The target was FAD synthase (ribL) from Halorubrum lacusprofundi.

Target sequence: MTRVVAQGTFDLLHPGHVHYLEDAATYGDELHAIVARRTNVTHKPAPILCAEQRRDMVAALTAVDEAHLGHPEDVFVPIQRLDPDVIVLGFDQHHDEADIAAALAERGIDCRVERASGRDPRYEDELLSSGDIVDRILKQRGSDCDGAREGQR

Starting antibody Fv, with its heavy chain (HC) and light chain (LC) each numbered sequentially: VH: EVQLVQSGAEVKKPGESLKISCKGSGYSFTTYWIGWVRQMPGKGLEWMGFIFPADSDTHYSPSFQGQVTISADKSISTAYLQWSSLKASDTAMYYCAKPWRWGDRYPFDYWGQGTLVTVSS VL: DIVMTQSPDSLAVSLGERATINCKSSQSILHSSKNKNYLAWYQQKPGQPPKLLIYWASTLESGVPDRFSGSGSGTDFTLTISSLQAEDVAVYYCQQYYRLPHTFGQGTKVEIK

All structures and binding outcomes described here were computed, and none was measured in an assay.

## Trial 1: LC K34Y

Versus the starting design, which served as the first template, LC K34Y was predicted to bind about equally well. In CDR-L1, the lysine had formed a salt bridge with target D85, a loop residue. The tyrosine hydrogen-bonded to the same aspartate and rested against it, while CDR-H3 gained contacts with target Q80 and D83. The new interactions apparently made up for the lost charge pair without improving on it, and the template kept its lysine.

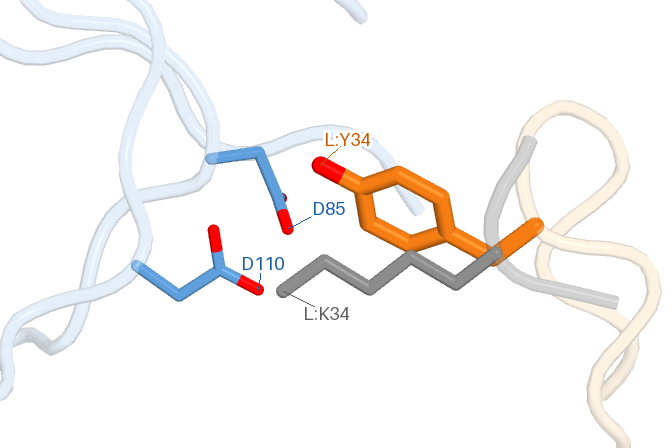
LC K34Y is shown near target D85 and D110, with the old side chain in gray, the new one in orange and target residues in blue. These views use one predicted model apiece and draw its polar contacts as dashes; the text counts only contacts that most of the models share.

## Trial 2: HC R101A

As far as predicted binding went, HC R101A was highly detrimental. This CDR-H3 arginine had hydrogen-bonded to the backbone of target G108, in a loop. With alanine, the complex could not be modelled reliably, so there were no new contacts to interpret. A methyl group has neither the reach nor the hydrogen-bond donors of arginine, which suggests that the mutation removed an anchor. It was dropped.

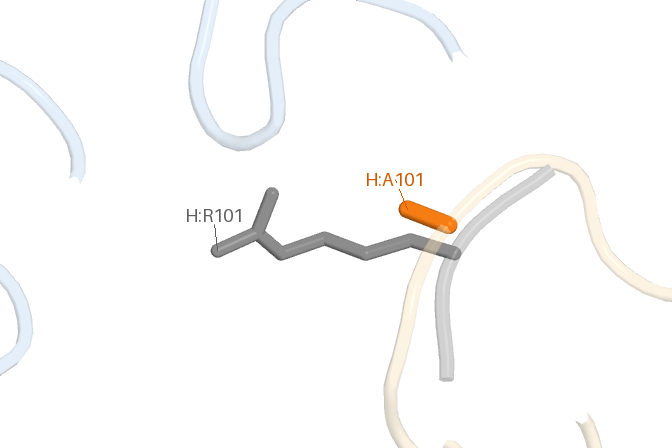
HC R101A is shown with the old binder laid onto the new pose and no target residue close enough to draw.

## Trial 3: LC H31Y

Set against the template, LC H31Y gave stronger predicted binding. The CDR-L1 histidine had hydrogen-bonded to target D85 and the backbone of target M1. Tyrosine preserved both bonds, added one to target T2 and packed against all three residues. Its longer aromatic side chain probably fitted the space beside the target's N-terminus more closely while still offering a polar tip. This variant became the template.

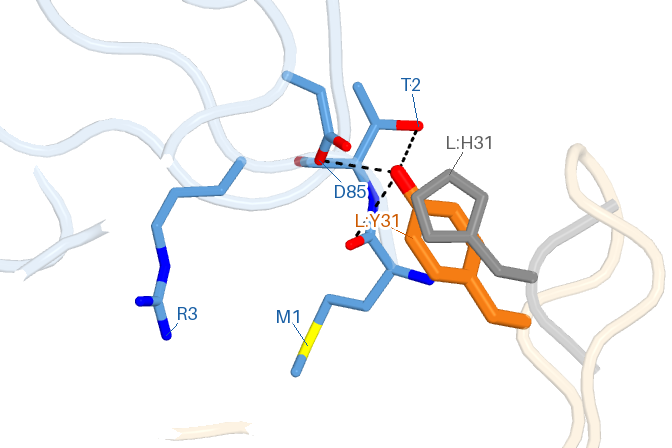
LC H31Y is shown with target M1, T2, R3 and D85.

## Trial 4: HC R101N

The computed effect of HC R101N on binding was strongly negative. In the updated template, the arginine formed a salt bridge with target D83 as well as its bond to the target G108 backbone. The asparagine variant had no dependable placement on the target and was set aside. Asparagine can donate hydrogen bonds but is short and uncharged, so this result and the alanine one both pointed to a need for length, positive charge or the two together.

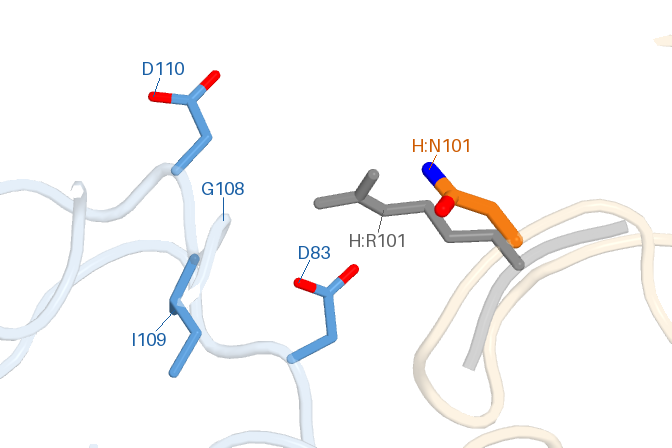
HC R101N is shown with target D83, G108, I109 and D110.

## Trial 5: HC W102S

Versus the template, HC W102S was predicted to bind far worse. The CDR-H3 tryptophan had lain against target Q80, in a helix, and target D83 and G108, in loops. With serine, the binding arrangement became uncertain. Such a small polar side chain presumably could not replace the broad surface with which the indole spanned these residues. The mutation was not kept.

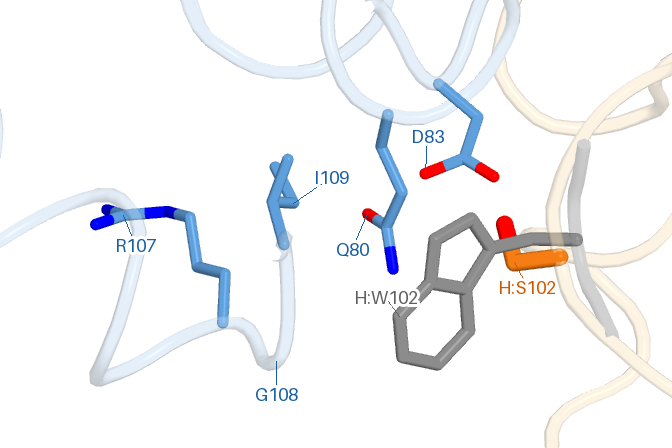
HC W102S is shown among target Q80, D83, R107, G108 and I109.

## Trial 6: HC W102F

For binding to the target, HC W102F was predicted to be beneficial. Phenylalanine retained the tryptophan's packing against target Q80, D83 and G108 and also reached target I109. In CDR-H2, HC F52 gained contact with target V77. The smaller, wholly nonpolar ring may have settled more snugly into the site, suggesting that fit mattered more than sheer size. HC F102 was carried into the template.

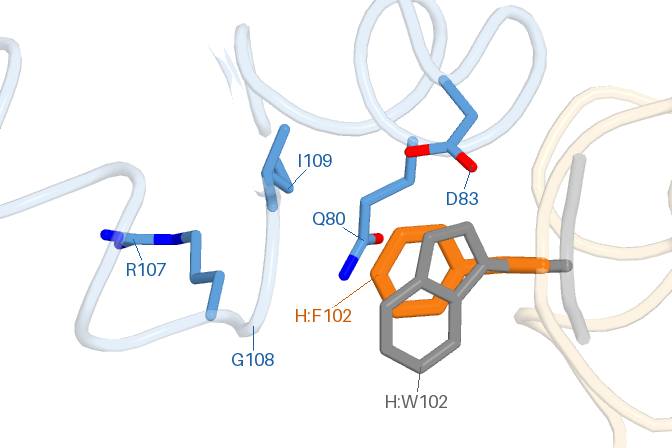
HC W102F is shown among target Q80, D83, R107, G108 and I109.

## Trial 7: HC H59E

Compared with the template, HC H59E gave slightly weaker modelled binding. The CDR-H2 histidine had only grazed target E66, a strand residue. Glutamate placed a second negative charge near it, and repulsion plausibly accounted for the small penalty. Elsewhere, LC S33 lost a hydrogen bond to target T2, and LC R99 lost its packing against target M1. The template was unchanged.

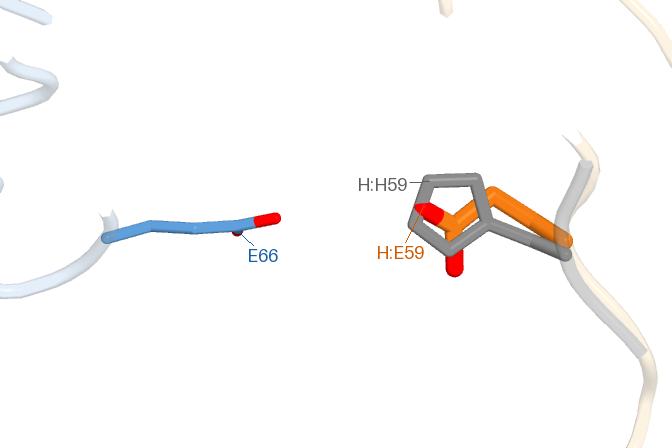
HC H59E is shown beside target E66.

## Trial 8: HC F102Y

HC F102Y had a large negative effect on predicted binding. Phenylalanine had nestled against target Q80, D83, G108 and I109, whereas the tyrosine variant yielded no trustworthy model of the complex. The two side chains differ only by a hydroxyl, which may have clashed or been buried without a partner. Since the larger tryptophan had been tolerated, the likely problem was the hydroxyl's position at the ring tip, though no contacts were available to confirm this. Phenylalanine stayed.

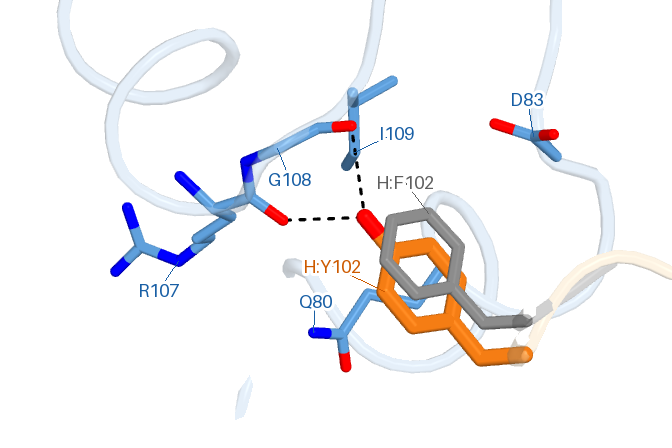
HC F102Y is shown among target Q80, D83, R107, G108 and I109.

## Trial 9: HC H59Q

HC H59Q was expected to bind about as well as the template. Like histidine, glutamine made only glancing contact with target E66. Packing against target Q80 was lost by HC F52 and gained by HC T31. An uncharged amide apparently offered the nearby target glutamate little attraction or repulsion, and the mutation was not adopted.

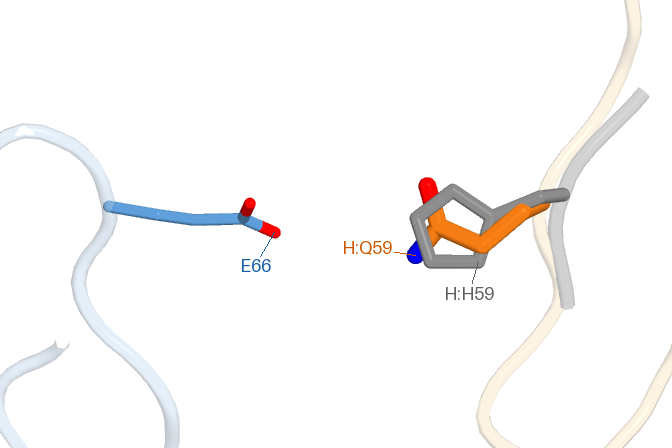
HC H59Q is shown beside target E66.

## Trial 10: LC K34D

As far as computed binding went, LC K34D was roughly neutral. The salt bridge to target D85 disappeared, and the new aspartate hydrogen-bonded to the backbone of target M1 instead. Among other shifts, LC Y31 and LC S33 picked up contacts with target D29, while CDR-H2 lost contacts with target H71 and V77. With both tyrosine and a reversed charge tolerated, the lysine's salt bridge appeared replaceable. The template remained as it was.

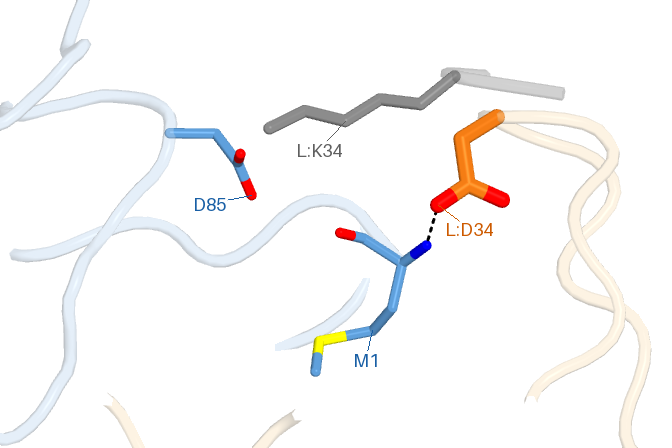
LC K34D is shown with target M1 and D85.

## Trial 11: HC H59R

Set against the template, HC H59R came out stronger in predicted binding. Where histidine had merely brushed target E66, arginine formed a salt bridge with it. This seemingly outweighed a close approach to the positively charged target R81 and the loss of the bond between LC S33 and target T2. Charge complementarity fitted the whole series at this position: negative was slightly worse, neutral was equivalent and positive was better. HC R59 joined the template.

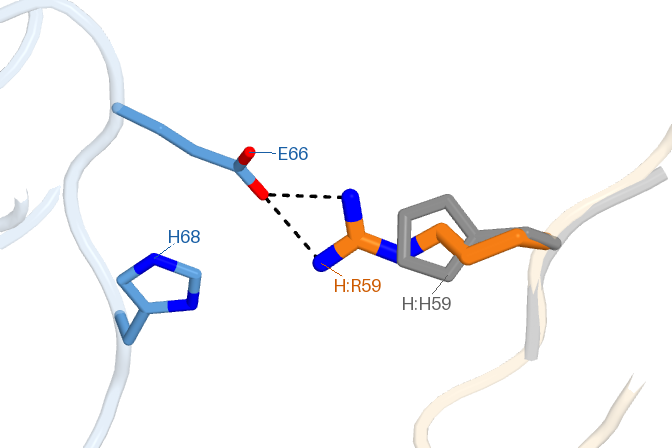
HC H59R is shown with target E66 and H68.

## Trial 12: HC D104W

The predicted effect of HC D104W on binding was sharply negative. The CDR-H3 aspartate had formed a salt bridge with target R3, on a strand, whereas tryptophan only skimmed target R3 and R81. Some packing was gained elsewhere, but HC R101 lost its salt bridge to target D83, HC F102 its packing against that residue, and HC G103 its backbone hydrogen bond to target Q80. The bulky ring probably unsettled the loop in addition to removing a charge pair. The aspartate was retained.

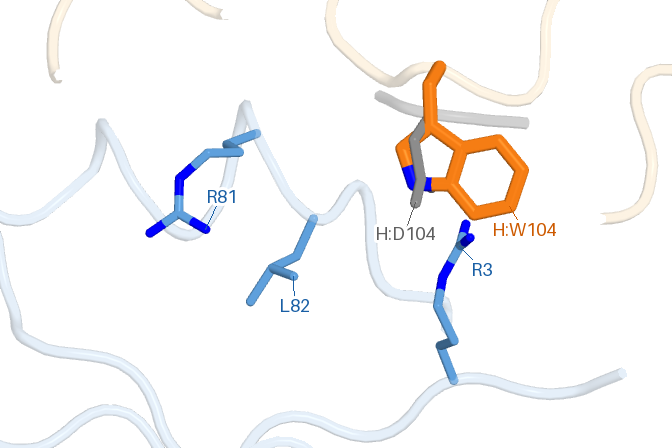
HC D104W is shown with target R3, R81 and L82.

## Trial 13: LC Y98I

Versus the template, LC Y98I was modelled as binding about equally well. The CDR-L3 tyrosine had leaned on target M1, and isoleucine made no consistent contact with the target. Also lost were the HC R101 salt bridge to target D83 and the hydrogen bonds from HC G103 to target Q80 and from LC Y31 to target T2. The contacts did not explain why these losses cost so little, a caution against treating any single modelled bond as essential. The template kept its tyrosine.

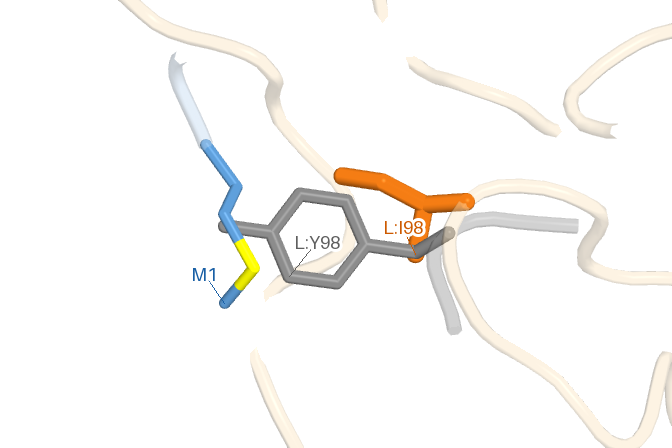
LC Y98I is shown beside target M1.

## Trial 14: HC D55Y

In terms of predicted binding, HC D55Y was severely detrimental. The CDR-H2 aspartate had packed against the helical target residues V77 and R81 and formed a salt bridge with the latter. Tyrosine touched a wider patch, adding target G70, H71 and P78, but could not make the charge pair. Its neighbours HC F52, A54 and D57 each lost some packing, although HC T31 and Y106 gained some. The extra surface apparently could not replace a well-placed negative charge, and the mutation was discarded.

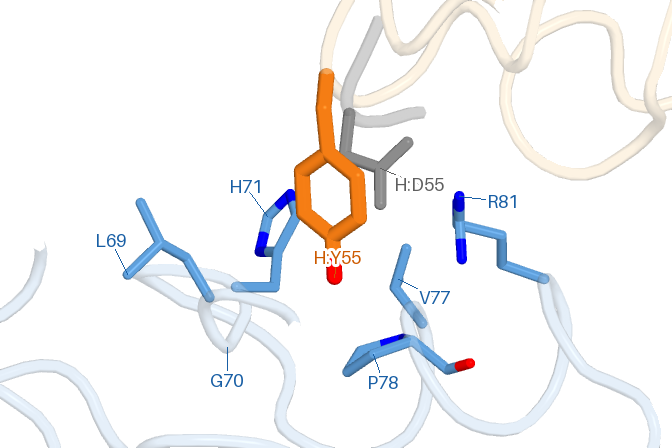
HC D55Y is shown with target L69, G70, H71, V77, P78 and R81.

## The final design and the target's preferences

The best design combined LC H31Y, HC W102F and HC H59R. It was predicted to bind far better than the starting design, and its interface was modelled with confidence.

Final sequence: VH: EVQLVQSGAEVKKPGESLKISCKGSGYSFTTYWIGWVRQMPGKGLEWMGFIFPADSDTRYSPSFQGQVTISADKSISTAYLQWSSLKASDTAMYYCAKPWRFGDRYPFDYWGQGTLVTVSS VL: DIVMTQSPDSLAVSLGERATINCKSSQSILYSSKNKNYLAWYQQKPGQPPKLLIYWASTLESGVPDRFSGSGSGTDFTLTISSLQAEDVAVYYCQQYYRLPHTFGQGTKVEIK

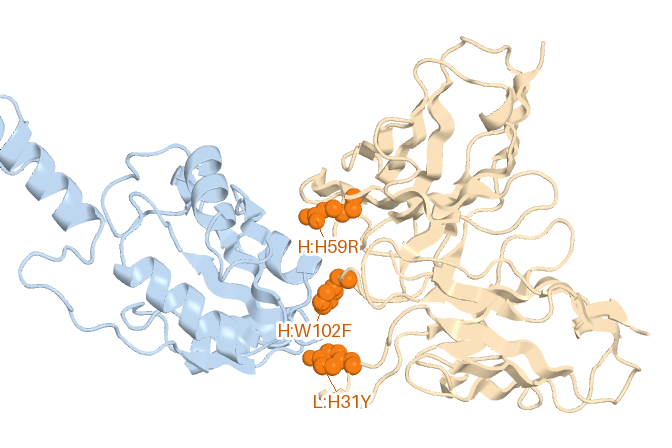
The whole final complex is shown with the target in pale blue, the binder in pale orange and the side chains that differ from the start as orange spheres.

The predictions favored a binder anchored by CDR-H3, with arginine at HC 101 reaching target D83 and G108, a compact nonpolar aromatic ring at HC 102 between target Q80 and I109, and aspartate at HC 104 facing target R3. In CDR-H2 they favored complementary charges, namely aspartate at HC 55 for target R81 and arginine at HC 59 for target E66. At LC 31 they preferred tyrosine, which both packed against and hydrogen-bonded to the target's N-terminal segment and D85. LC 34 and LC 98 tolerated the substitutions tried.

The changes to avoid, by these predictions, were a short uncharged residue at HC 101, serine or tyrosine at HC 102, a large aromatic in place of the aspartate at HC 55 or HC 104 and, to a lesser degree, a negative charge at HC 59.